Mutations in a nanobody designed against an antibiotic biosynthesis monooxygenase from Myxococcales

Target monooxygenase: MYAITIVLAPKPGHEQTLLDACLAVVAASRAEPGNLFFDVLVSDSPREVVFYEAYVDEAAFQAHMAASHTKAWQEAALPSIERSTLRFPAHRSVAPAP

Starting nanobody, numbered sequentially along the chain: QVQLVESGGGLVQAGGSLRLSCAASGFTGPILAMAWYRQAPGKEREWVAAILTAGDVTRYADSVKGRFTISRDNAKNTVYLQMNSLKPEDTAVYYCNVVSRVSRIGAAEYWGQGTQVTVSA

Structure prediction before any mutation:
Amino acid sequence: MYAITIVLAPKPGHEQTLLDACLAVVAASRAEPGNLFFDVLVSDSPREVVFYEAYVDEAAFQAHMAASHTKAWQEAALPSIERSTLRFPAHRSVAPAP
Amino acid sequence: QVQLVESGGGLVQAGGSLRLSCAASGFTGPILAMAWYRQAPGKEREWVAAILTAGDVTRYADSVKGRFTISRDNAKNTVYLQMNSLKPEDTAVYYCNVVSRVSRIGAAEYWGQGTQVTVSA
């Protein structure tokens, strides 16, 4: 399992616009063959939006990064982002399966 | 109650055109994205095209780019798929998909029942 967490901090006044852009890409991302889950998390303190996602392997994640819906998200969202964790540290699931 | 009603499917010869429509009603919050998916017999449902309402950003699957055009009519909450230069491999059930905000932070995803497109050689 290739796990990804991306933290996005919106520009002041762009909180809803950023969240809406993130929510808009969920369905297409979940439809990718190698996606295991794709979720958008919010925090009020600090004000952040977090992509929480996992893929069967790194190749599946790279296919997500190349996907047209991901590029559409980048175009719609970047003007609203003040700060982000642009790095995608790879994580492996080590807990016993449910 | 949310409803998505697809129309415009049918039988067409290769090289022909069809225009699909999806009328969306009953939403309590803003629509965030509208999309078309398709599923051919024995295959997984695949994404075809989407329009993100923020900035009206459109994107297409590589297999349809240059041949299909997604558009929407905000006044009617209707999304269209103009399909030109159709090929037999475009034969599938086409599904409308809508993502809508339902609270300050919550969203819901909705699917239509599908419309059949058949492209004969």

All structures and binding outcomes described here were predicted by computation, and none was measured.

(1) The first variant combined R59I in CDR2 with R101Y in CDR3. Neither arginine had assignable contacts, because the starting nanobody, the initial reference, could not be placed reliably on the target. Per the model, binding moved downward. The variant's placement was also uncertain, so no contact explained the cost of trading these charges for uncharged side chains.

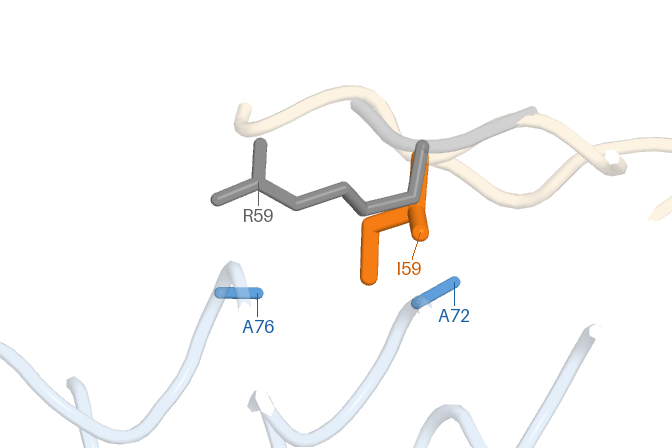
R59I near target A72 and A76, with the earlier binder laid onto the variant's pose; in all close-ups the old side chain is gray, the new one orange and target residues blue. These views use one predicted model apiece and draw its polar contacts as dashes; the text goes by what most predictions agree on, which may be fewer bonds.

(2) L32V and A33L in CDR1 were paired with E109F in CDR3, all at positions without known partners. The mutations weakened predicted binding. Shortening one side chain and adding hydrophobic bulk at the other two produced no dependable pose, and the start was kept.

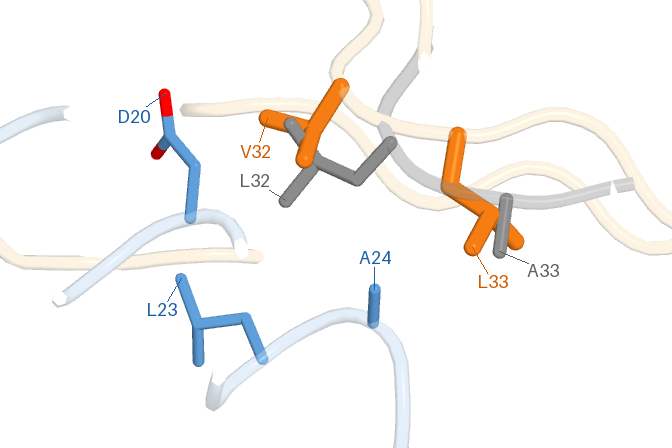
L32V and A33L with target D20, L23 and A24.

(3) V99I, R101Y and R104H altered CDR3, whose contacts were still undefined. The computed call was that binding went down. The variant had two fewer arginines and no settled position on the target, leaving the cause open.

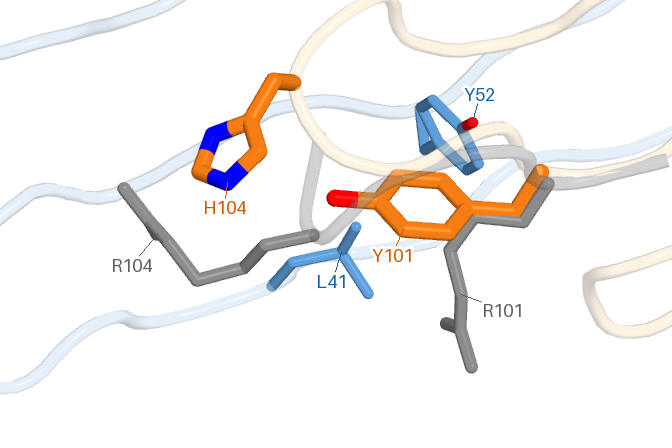
R101Y and R104H with target L41 and Y52, the earlier binder laid onto the variant's pose.

(4) V57F enlarged a CDR2 side chain and I105G removed one from CDR3; neither original residue had an established contact. Engagement with the target likely faded in the model. The docking remained ambiguous, and neither mutation could be singled out.

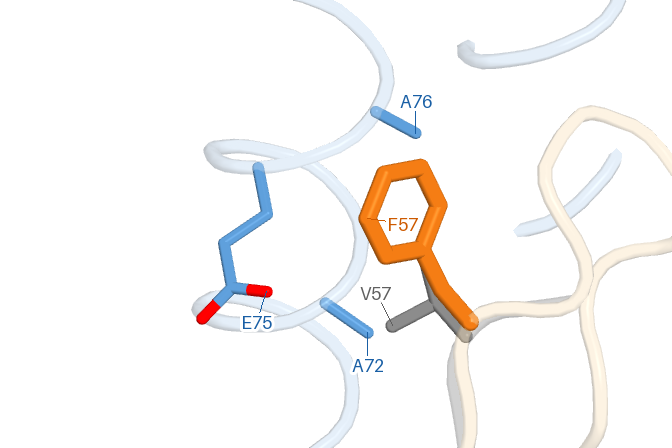
V57F with target A72, E75 and A76.

(5) L52M, A54V and V57W changed three CDR2 residues whose partners were likewise unknown. Modelled binding fell relative to the reference. A longer or bulkier hydrophobic set did not anchor the loop, and the start was again retained.

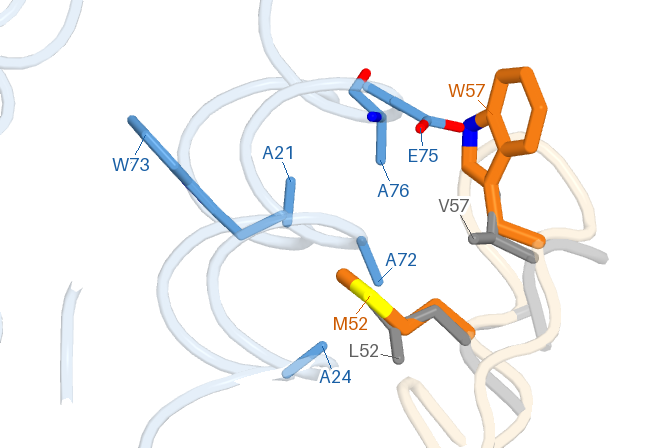
L52M and V57W with target A21, A24, A72, W73, E75 and A76.

(6) L32I replaced a CDR1 leucine, which had no defined contacts, with its isomer. It greatly strengthened predicted binding, and the variant became the reference. The nanobody now had a well-defined pose, with I32 against D20 and L23 on a target helix. Isoleucine branches closer to the backbone than leucine, so the gain probably came from shape, either by fitting the helix or by steadying the loop.

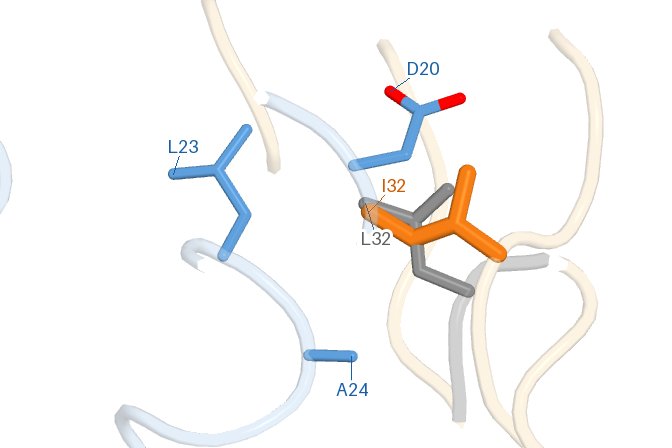
L32I with target D20, L23 and A24.

(7) R59M replaced a CDR2 arginine that lay against target K71 and A72 and formed a salt bridge with target E75. The prediction was a drop in binding, and the reference stood. M59 retained only A72. Binder L52, A54 and V57 also lost their respective contacts with target A72, A21 and E75. Methionine cannot pair with a carboxylate, and in this setting the salt bridge may have helped hold CDR2 in place.

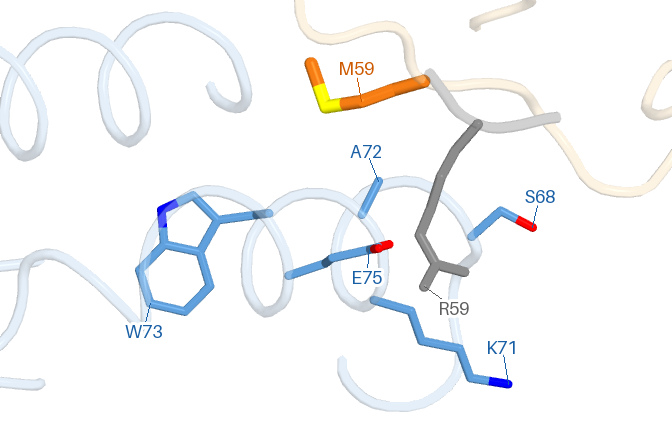
R59M with target S68, K71, A72, W73 and E75.

(8) I32A, L52V and I105F were made together. In the reference, I32 touched target D20 and L23, L52 touched A24 and A72, and I105 touched L19 and V42. The variant's predicted engagement faded sharply, and it could no longer be placed with confidence. Hydrophobic contacts in all three loops had changed at once, so the loss could not be apportioned.

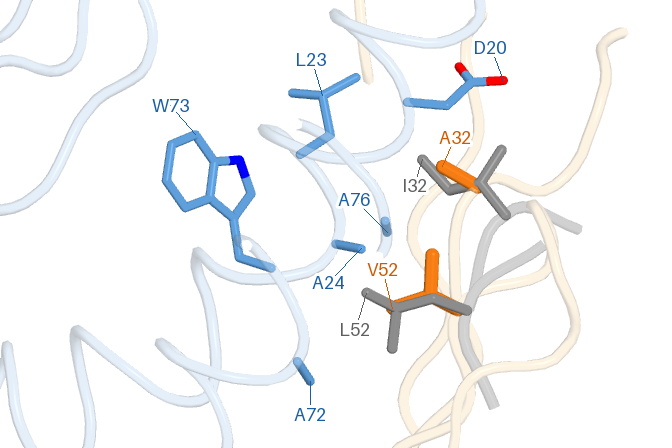
L52V and I32A with target D20, L23, A24, A72, W73 and A76.

(9) The next variant carried D56G, V57F and I105G. D56 had no persistent target contact, V57 rested on target A72, E75 and A76, and I105 on L19 and V42. Per the model, binding moved far downward, and the pose was lost. Glycine cannot supply isoleucine's packing, phenylalanine may have crowded the target helix, and two new glycines could have loosened the loops.

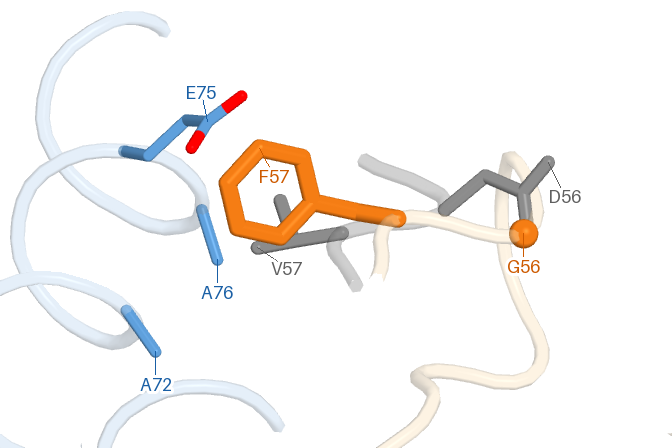
V57F and D56G with target A72, E75 and A76, the variant laid onto the reference pose.

(10) A107F and E109F introduced aromatic rings into CDR3, where A107 sat against target L23 and E109 grazed A27. The pair greatly weakened predicted binding and left no reliable pose. An alanine already in contact may leave little room for a ring, although A107F was not tested alone.

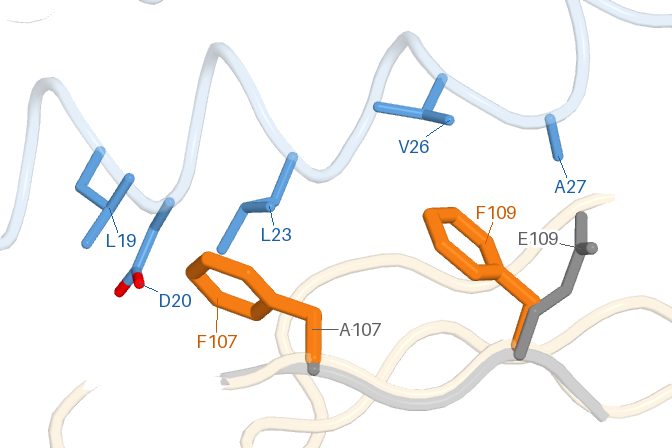
A107F and E109F with target L19, D20, L23, V26 and A27, the variant laid onto the reference pose.

(11) I105F alone replaced the isoleucine contacting target L19 and V42. The computed call was a steep fall in binding, with no trustworthy placement. Hydrophobicity was evidently insufficient here, and the broad, rigid ring probably fitted poorly. This mutation could by itself have accounted for variant 8, which therefore said little about I32A or L52V.

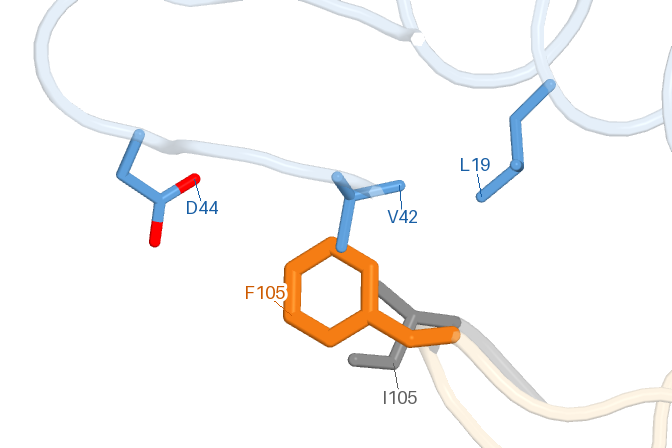
I105F with target L19, V42 and D44.

(12) D56G and V57F returned, now with I105T. As before, D56 had no lasting partner, V57 met target A72, E75 and A76, and I105 met L19 and V42. Modelled engagement faded markedly, and the pose again became uncertain. Threonine keeps isoleucine's branching but is smaller and polar, a plausible mismatch for a nonpolar patch. The CDR2 mutations shared with variant 9 could equally have been responsible.

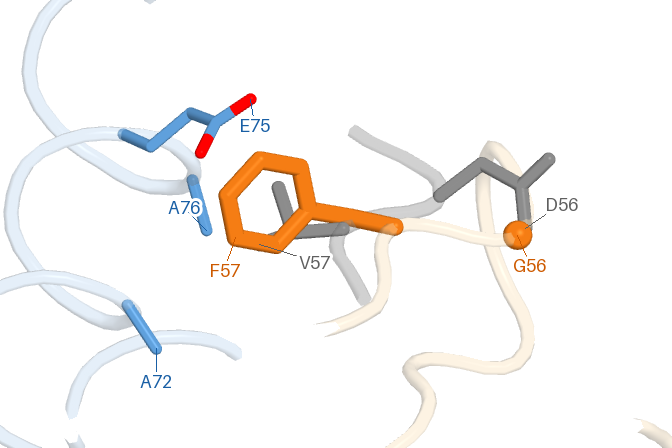
V57F and D56G with target A72, E75 and A76, the variant laid onto the reference pose.

(13) R101G, I105D and A107V changed three CDR3 contacts: the salt bridge from R101 to target D20, I105 against L19 and V42, and A107 against L23. Predicted binding dropped far below the reference, with no stable placement. Removing a positive charge and adding a negative one probably suited the region around target D20 poorly, as would aspartate against nonpolar side chains. The individual effects were not separated.

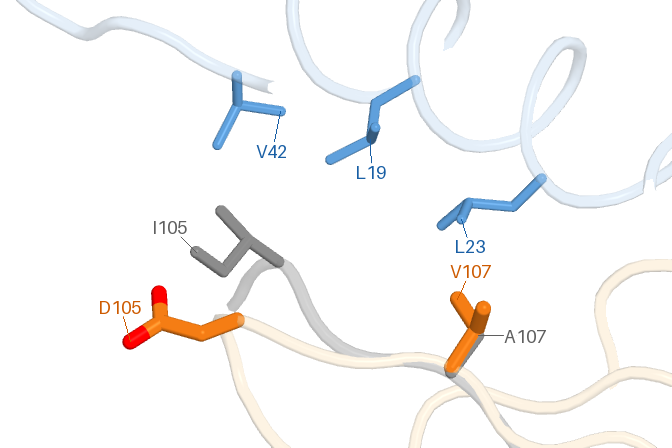
A107V and I105D with target L19, L23 and V42, the variant laid onto the reference pose.

(14) I32A, A33S and R59M were combined. I32 had contacted target D20 and L23, A33 had contacted A24, and R59 had lain along K71 and A72 while pairing with E75. The mutations strengthened predicted binding, and the variant became the reference. The pose shifted: A32 kept D20, S33 only brushed A24, and M59 lay across target A72, W73 and A76. Binder L52 moved from target A24 and A72 to A21, binder A54 moved from A21 to T17, and framework W47 gained A72. Since R59M alone had been unfavorable, its effect apparently depended on context. The CDR1 changes may have let the nanobody settle where methionine could reach a nonpolar surface, but no single mutation could be credited.

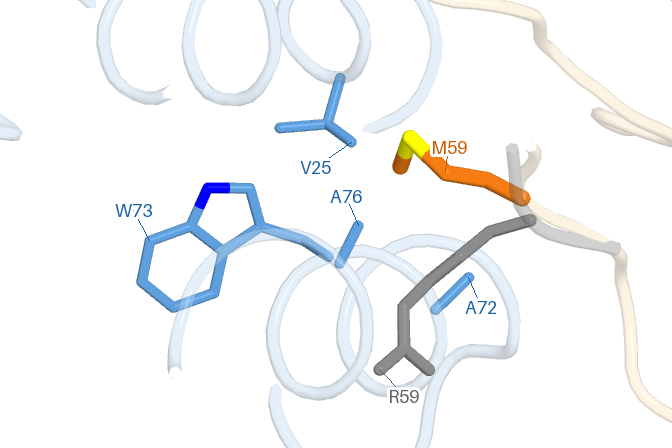
R59M with target V25, A72, W73 and A76, the earlier binder laid onto the variant's pose.

(15) A32F, S33A and L52I were applied to the new reference, in which A32 touched target D20, S33 skimmed A24, and L52 lay on D20 and A21. The model called binding sharply down, and the variant had no clear pose. A ring at position 32 may have been too large so close to the helix, although the other two mutations could have contributed.

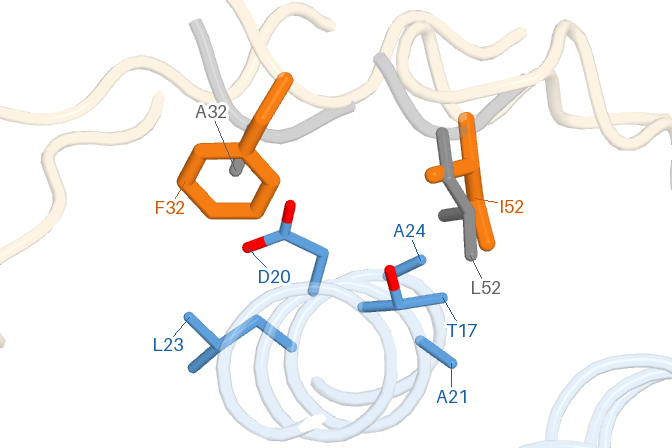
L52I and A32F with target T17, D20, A21, L23 and A24.

(16) L52V shortened the leucine on target D20 and A21, and N97L replaced a CDR3 asparagine with no regular target contact. Engagement likely intensified in the model, and both mutations were kept. V52 held the same partners, L97 lightly touched target A27, and binder A54 gained a backbone hydrogen bond to target T17. The shorter valine may have let CDR2 approach the helix more closely, but its effect was not separated from that of N97L.

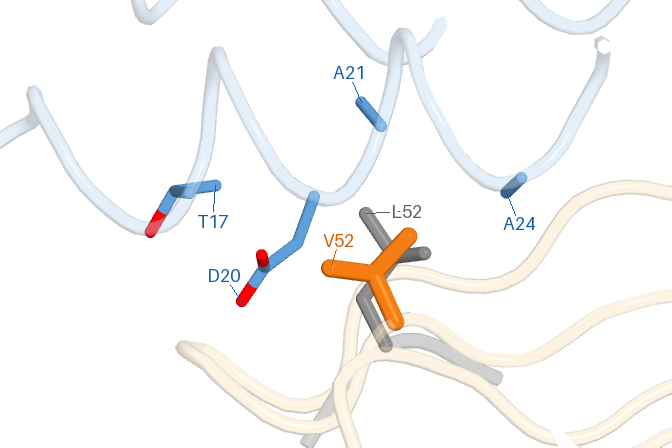
L52V with target T17, D20, A21 and A24.

Variant 16 was the best design overall, with a confidently modelled interface and far better predicted binding than the start. It carried L32A, A33S, L52V, R59M and N97L.

Final sequence: QVQLVESGGGLVQAGGSLRLSCAASGFTGPIASMAWYRQAPGKEREWVAAIVTAGDVTMYADSVKGRFTISRDNAKNTVYLQMNSLKPEDTAVYYCLVVSRVSRIGAAEYWGQGTQVTVSA

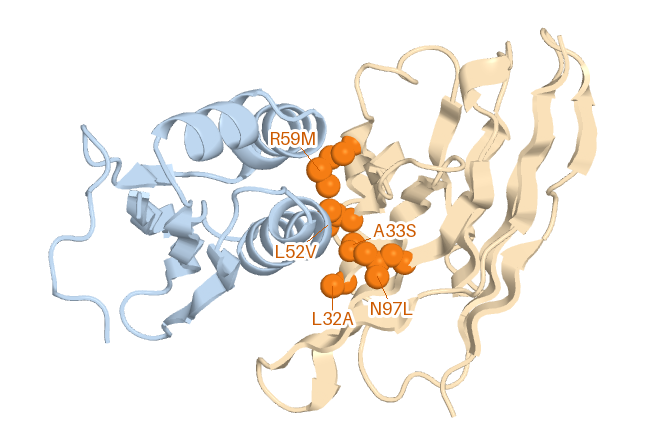
The whole final complex, with the target pale blue, the binder pale orange and side chains that differ from the start as orange spheres.

Overall, the predictions favored a binder spanning two alanine-rich helical stretches of the target. On the first, target Q16 to A28, they favored compact side chains: binder A32 on D20, V52 on D20 and A21, A107 on L23, and A54 on Q16 and T17 with its backbone hydrogen bond. Binder R101 supplied a positive charge for target D20, and framework Y37 packed against target A28 and hydrogen-bonded to its backbone.

On the second stretch, target S68 to A76, they favored nonpolar cover flanked by complementary charges. Binder M59 covered A72, W73 and A76, V57 met A76, and framework W47 spanned both stretches by touching A28, S68, H69 and A72. Binder D62 formed a salt bridge with target K71 and a backbone hydrogen bond to S68, while binder K65 paired with target E75. Methionine at 59 was favored only alongside the CDR1 changes and the shifted pose; without them, arginine did better.

The predictions disfavored added aromatic bulk in the loops, shown directly for I105F and only in combinations at binder positions 32, 57, 101, 107 and 109. Every variant that replaced R101 or I105 fared worse, which argued for keeping both, although I105 was not among the final contacts.